# Designing a nanobody against a glutaredoxin-like protein

The surface this nanobody covered, on a glutaredoxin-like protein from Trichosporonaceae, was a helical face mixing acidic and hydrophobic side chains, with a strand and loops alongside. All structures and outcomes here were computed, so real binding may differ.

Target: MPPRVPISRLPRLTLFTGGPECGLCEVSRELRNADHANFQVALDYLDLVYETHPFDLELFNIRDPPKEADPMEANKWKRMYQYDIPVLHLEGKEVQRNKINTPELKKILEDWQAQRREEQQASK

Starting nanobody: EVKLVESGGGLVQPGGSLRLSCAASGSNFDFSLMGWYRQTPGKQRDLVADILRRGLKIYGDSVKGRFTISRDNTKNTVYLQMNSLKPEDTAVYYCYGLDPDSPSYWGQGTQVTVSS

Backbone model:
Amino acid sequence: MPPRVPISRLPRLTLFTGGPECGLCEVSRELRNADHANFQVALDYLDLVYETHPFDLELFNIRDPPKEADPMEANKWKRMYQYDIPVLHLEGKEVQRNKINTPELKKILEDWQAQRREEQQASK
Amino acid sequence: EVKLVESGGGLVQPGGSLRLSCAASGSNFDFSLMGWYRQTPGKQRDLVADILRRGLKIYGDSVKGRFTISRDNTKNTVYLQMNSLKPEDTAVYYCYGLDPDSPSYWGQGTQVTVSS
């Protein structure tokens, strides 16, 4: 557990993947299978980190973006990440790609929480 | 053989609440992920909520703040508490589960209708 210094809100992670279900996506069966496996592995690792380092998680399927997504931004993420998924953002900034490294992610989250405490104290 | 059985659907007025349940029966499967999708006629299934074994939760944007997913690992059961229901929430709600060795398991669906 971190020190008793309060944390005002959970950090927000966004996971960029090519899965899971895309019943209307026109991708090959082999690509769908690989994306599905990568998605499951990424979620299992995030769930392990979550157990000790809670966060809010959003998903972004680059091959079937959320209906609410800006189409220009969605196309950018697909071009940028289509060969590098899974990709993880913390508060909108990329922190990992190709795989989820759990010890590194725990440290990243701890550093984010420490920086927030410093920023809150500086604003007094 | 695993069967996912949904319950709790029905007709409710706007602003009302429903609680959906989905139990995995006939197996000792340890699902890494359980969740809910919904579908209206002529459209693809939309994510409502996912929950992982250790409590990590994911919500679709349209239901954030109104729906709460939970699971009881001892019963292999997932729940969806649906508050502040809107007509746009009308759909067939499907339970699903992911097992690491299989692609996915889907229930038969339960109808939720939000109408005056």

Numbering runs sequentially along each chain rather than following an antibody scheme. Every substitution was in the binder, and each variant was compared with the parent sequence, meaning the best design up to that point.

## 1. L52->F + R54->I

For the L52->F + R54->I variant, the interface was predicted to bind far worse. In CDR2, L52 had rested against target L43 and D47, while R54 formed salt bridges with target D47 and E51. Added bulk and a hydrophobic group beside those acids may have fitted poorly together, but no reliable binding arrangement emerged to confirm this.

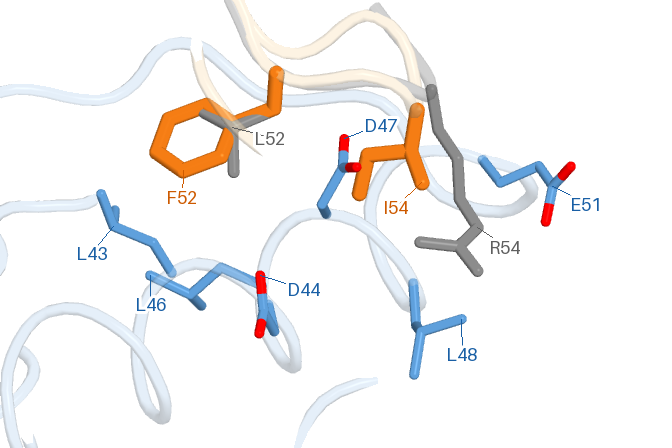
R54->I and L52->F laid onto the parent's pose near target L43, D47 and E51, with old side chains gray, new ones orange and target residues blue. These views use one predicted model apiece and draw its polar contacts as dashes; the text follows the consensus of the predictions, so the two can differ.

## 2. S32->K + R54->G + L98->R + P100->D

The S32->K + R54->G + L98->R + P100->D variant was expected to leave the binder better able to bind. S32 in CDR1 and L98 in CDR3 had only grazed the target. Now K32 and R98 both formed salt bridges with target D44, and R98 also lay against target Q40.

G54 gave up the arginine's salt bridges but kept its backbone hydrogen bond to target D47, and binder G55 added another. D100, replacing a proline that brushed target Q40, brought a like charge near target D44. The new charge pairing plausibly outweighed the costs, though no substitution was isolated. All four were carried forward.

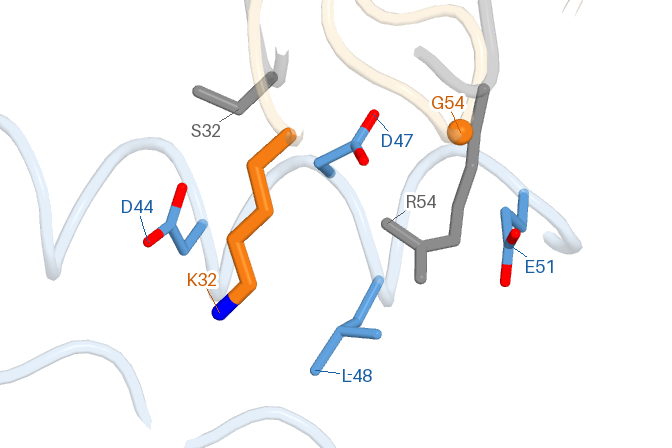
R54->G and S32->K beside target D44, D47, L48 and E51.

## 3. L56->E + I58->M

The model suggested that L56->E + I58->M severely hindered recognition, and it could not place the binder with confidence. L56 in CDR2 had nestled among target L46, D47, Y50, F55 and L57, while I58 covered target L43 and L59. A glutamate in that largely hydrophobic patch would be costly to bury and could repel target D47, although methionine may also have contributed.

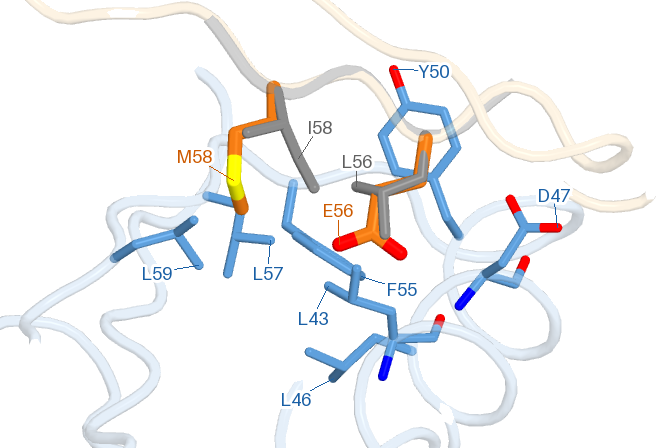
L56->E and I58->M laid onto the parent's pose near target L43, L46, Y50, F55, L57 and L59.

## 4. R53->K + G54->K

R53->K + G54->K was worth a look because it left predicted binding about the same. Both CDR2 lysines made backbone hydrogen bonds to target D47, which R53 had only skimmed, and K54 added a salt bridge to target E51. Exposed salt bridges often gain little over contact with water, which might explain the flat result. The parent sequence stayed.

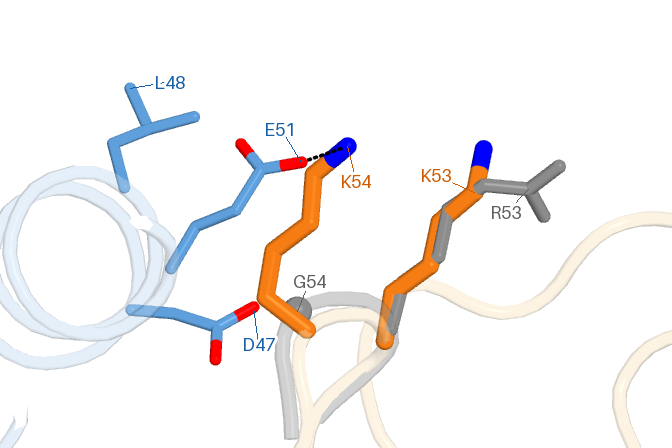
G54->K and R53->K beside target D47, L48 and E51.

## 5. D50->Y + G54->T + L56->Y + R98->D

Flagging D50->Y + G54->T + L56->Y + R98->D: it was predicted to be far looser than the parent sequence, with no dependable docking. Binder D50 had made no lasting contact, and G54 touched only through its backbone. The likelier problems were a large tyrosine in the hydrophobic site of L56 and an aspartate facing target D44 where R98 had paired with it.

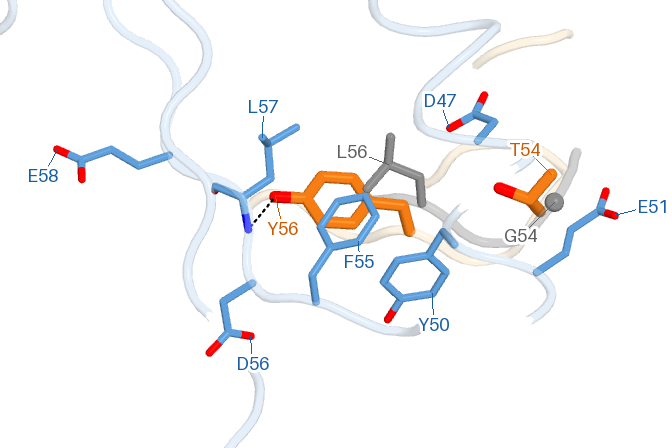
L56->Y and G54->T near target D47, Y50, E51, F55 and L57.

## 6. G54->K + I58->W + R98->S + S104->E

Given G54->K + I58->W + R98->S + S104->E, the binder was expected to bind far worse, and its position was uncertain. K54 had been tolerated in variant 4, and S104 in CDR3 had no stable contact to lose. Suspicion therefore fell on tryptophan crowding target L43 and L59, and on serine being unable to replace the R98 salt bridge.

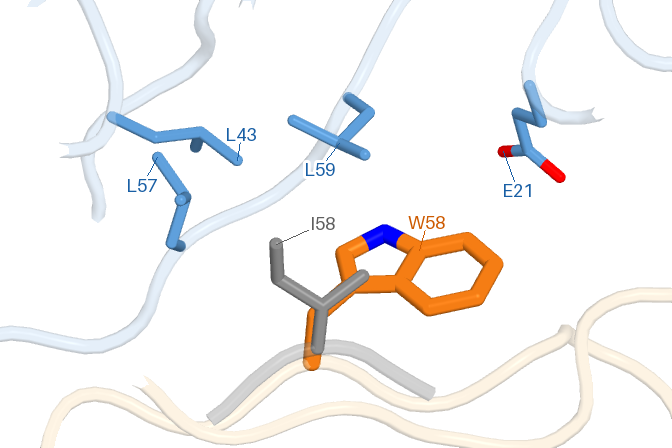
I58->W laid onto the parent's pose near target E21, L43, L57 and L59.

## 7. K32->A + R53->N

For the K32->A + R53->N variant, the modelled interface bound worse. Alanine removed the salt bridge to target D44, while N53, like the arginine before it, hardly met target D47. Binder Q44 and I58 picked up contacts with target G23 and L57, respectively. Losing two positive charges opposite an acidic helix probably mattered more.

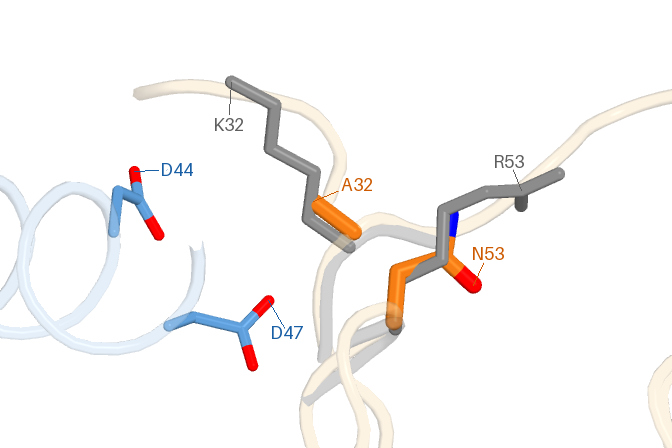
R53->N and K32->A beside target D44 and D47.

## 8. K32->P + R98->T

The K32->P + R98->T variant was predicted to leave the binder far less able to bind. Neither new residue held a contact, so both salt bridges to target D44 vanished, along with the arginine's packing against target Q40. The binder shifted, consistent with those charges having helped to position it. Proline may also have strained CDR1.

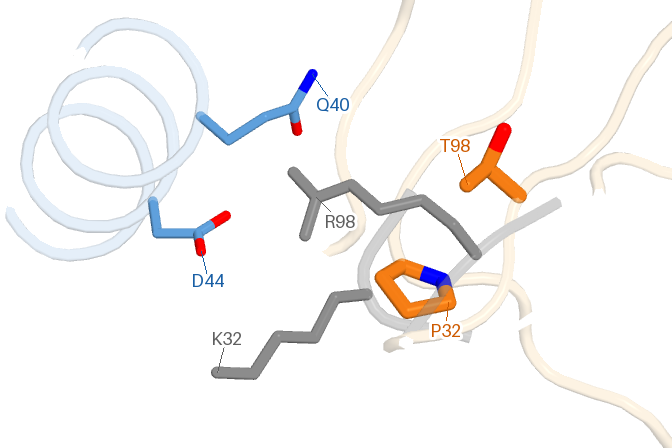
R98->T and K32->P beside target Q40 and D44.

## 9. Y96->Q + R98->Q

The model suggested that Y96->Q + R98->Q hindered recognition. Y96 in CDR3 had leaned on target L24, and R98 had engaged target Q40 and D44. Neither glutamine kept those contacts, and the binder moved. A neutral amide apparently replaced neither an aromatic surface nor a positive charge.

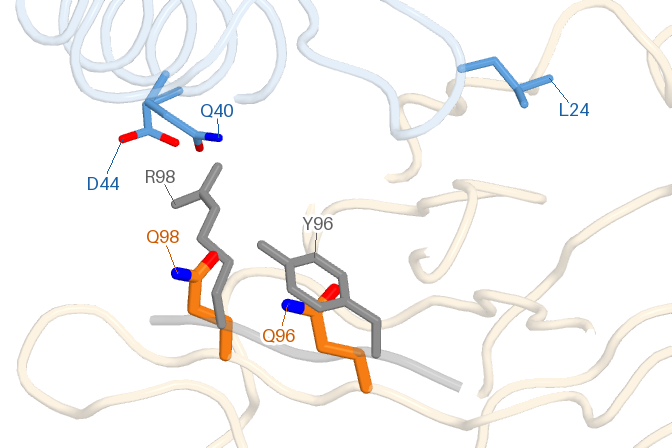
R98->Q and Y96->Q near target L24, Q40 and D44.

## 10. L52->T + L56->F

L52->T + L56->F deserved attention because it sharply impaired predicted binding, leaving no trustworthy complex. Threonine offered less hydrophobic reach toward target L43, while phenylalanine put a rigid ring where leucine had fitted among target L46, Y50, F55 and L57. Shape may have mattered as much as hydrophobicity, but the two effects could not be separated.

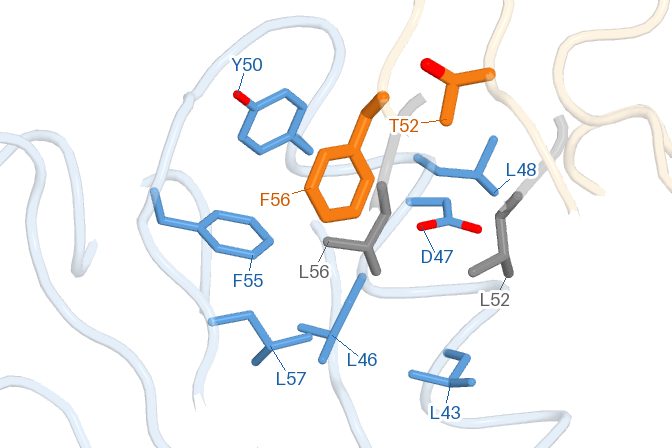
L56->F and L52->T near target L43, L46, D47, Y50, F55 and L57.

## 11. L52->M + R98->Q

Flagging L52->M + R98->Q: it was modelled as looser than the parent sequence. M52 preserved the leucine's contacts with target L43 and D47. Q98, however, lost target Q40 and D44 and merely brushed target E30 as the binder repositioned. Together with variant 9, this pointed toward the missing arginine.

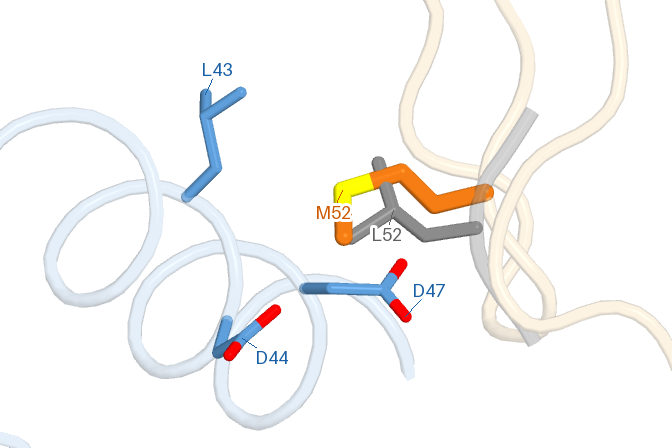
L52->M beside target L43, D44 and D47.

## 12. L52->K + R53->Y + L56->I + I58->W

With L52->K + R53->Y + L56->I + I58->W, the binder was expected to bind far worse. I56 retained the leucine's partners, Y53 stayed peripheral, and K52 gained a salt bridge with target D44. But W58 left target L43 and L59 for target C22, G23 and L24, and in the shifted complex R98 lost target Q40 and D44. One reading was that the larger CDR2 side chains displaced the binder, disturbing even unchanged residues.

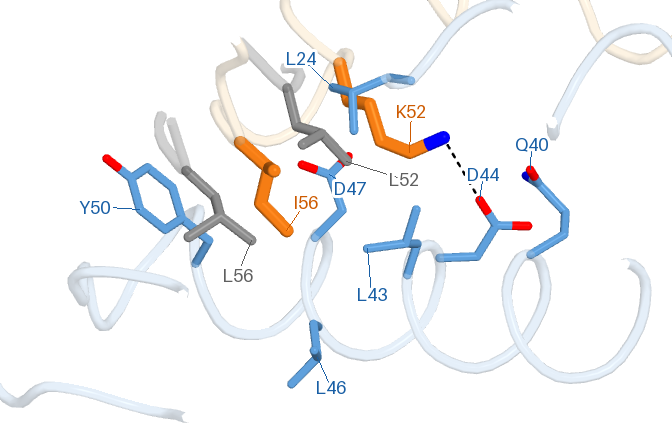
L56->I and L52->K near target L24, L43, D44, D47 and Y50.

## 13. I58->V + S104->E

For the I58->V + S104->E variant, the interface was predicted to bind better. The smaller valine kept target L43 and L59 and also touched target L57. E104 formed a hydrogen bond to target H36, where serine had held nothing.

The binder resettled, with its framework residue D61 against target P66. R98 now hydrogen-bonded to target Q40 as well as pairing with target D44, though the K32 salt bridge was no longer steady. A closer hydrophobic fit, the new polar contact or both could have helped. Both substitutions joined the parent sequence.

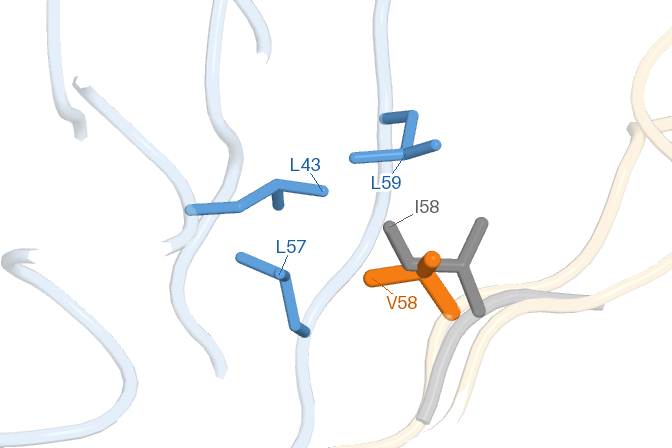
I58->V beside target L43, L57 and L59.

## 14. F31->L + L52->F

The F31->L + L52->F variant was expected to leave the binder less able to bind. Position 31 in CDR1 made no consistent contact either way. F52 kept target L43 and D47 and reached target D44, with which K32 paired again. However, binder G54, G55 and L56 all lost their backbone hydrogen bonds to target D47, suggesting that the ring had nudged the loop away.

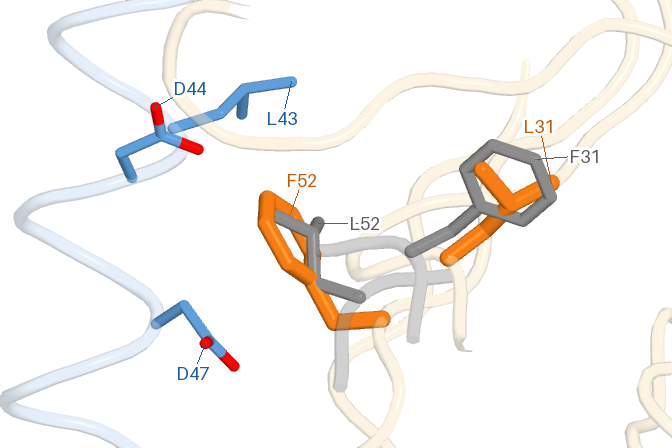
L52->F and F31->L with target L43, D44 and D47.

## 15. D30->S + F31->P + L52->F + G54->S

The model suggested that D30->S + F31->P + L52->F + G54->S left recognition essentially unchanged. Both CDR1 positions remained off the interface, and F52 covered target L43 and D47. Binder G55 and L56 again lost their bonds to target D47, but S54 hydrogen-bonded to it, and binder K64 paired with target E58. These may have compensated, so phenylalanine was tolerable in this setting. The parent sequence was retained.

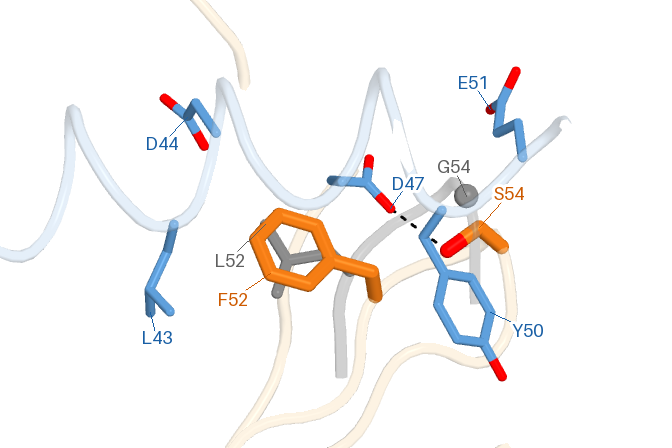
L52->F and G54->S near target L43, D44, D47, Y50 and E51.

## 16. D50->E + L56->Y + R98->L + E104->R

D50->E + L56->Y + R98->L + E104->R merited a look because it greatly impaired predicted binding, and no credible placement was found. Binder D50 had only grazed target L43. The other substitutions put a ring in the L56 site, removed the charge that paired with target D44, and reversed the charge facing target H36. Any of these could have contributed.

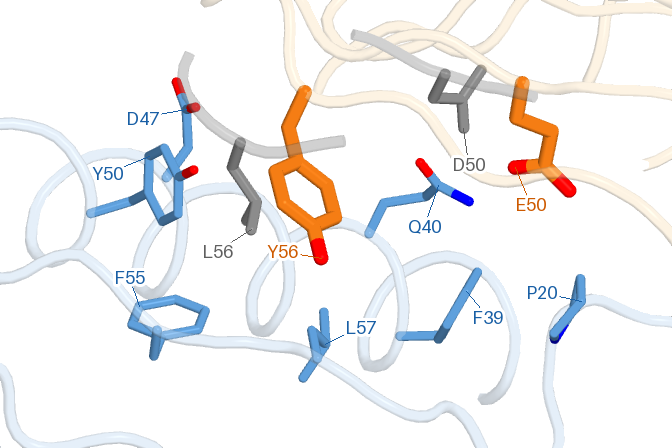
L56->Y and D50->E near target F39, Q40, D47, Y50, F55 and L57.

## 17. L52->R + G54->N

Flagging L52->R + G54->N: it was predicted to be much looser than the parent sequence. R52 kept the leucine's partners and added a salt bridge to target D47. N54 hydrogen-bonded to target E51 and the backbone of target D47, while binder K32 and K64 gained salt bridges. Yet binder G55 and L56 lost their backbone bonds to target D47, and L56 lost touch with target L46.

Burying a charge against target L43 and unseating L56 may have outweighed the gains. The contacts alone did not explain a drop this large.

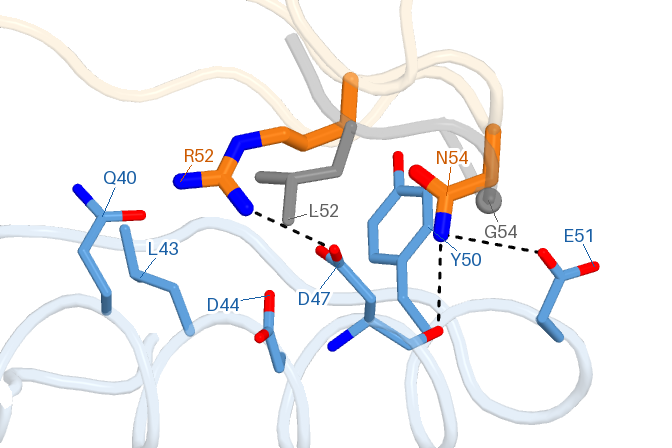
L52->R and G54->N near target L43, D44, D47, Y50 and E51.

## What this target wants from a binder

The best design was variant 13, which had a confidently modelled interface and was predicted to bind better than the start. It carried S32->K + R54->G + I58->V + L98->R + P100->D + S104->E.

Final nanobody: EVKLVESGGGLVQPGGSLRLSCAASGSNFDFKLMGWYRQTPGKQRDLVADILRGGLKVYGDSVKGRFTISRDNTKNTVYLQMNSLKPEDTAVYYCYGRDDDSPEYWGQGTQVTVSS

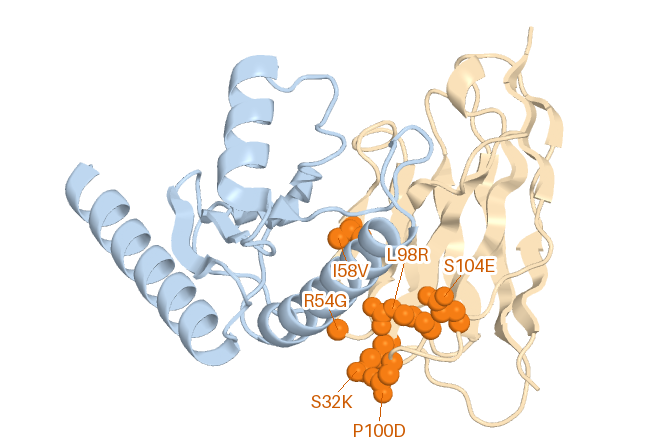
The whole final complex, with the target pale blue, the binder pale orange and side chains that differ from the start as orange spheres.

The predictions favored a compact, aliphatic CDR2: L52 against target L43, L56 among target L46, Y50, F55 and L57, and V58 across target L43, L57 and L59. The backbone of binder residues 54 to 56 gripped target D47, with glycine sufficient at 54. In CDR3, they favored arginine at 98 for target Q40 and D44, and glutamate at 104 for target H36. Lysine at 32 appeared useful, though its salt bridge came and went.

The predictions disfavored variants with a ring or an acid at binder position 56, tryptophan at 58, or a positive charge at 52. Every variant that replaced R98 also fared worse. Because substitutions always came in groups, these preferences remained inferences, but extra salt bridges did not rescue predicted binding when the hydrophobic fit was disturbed.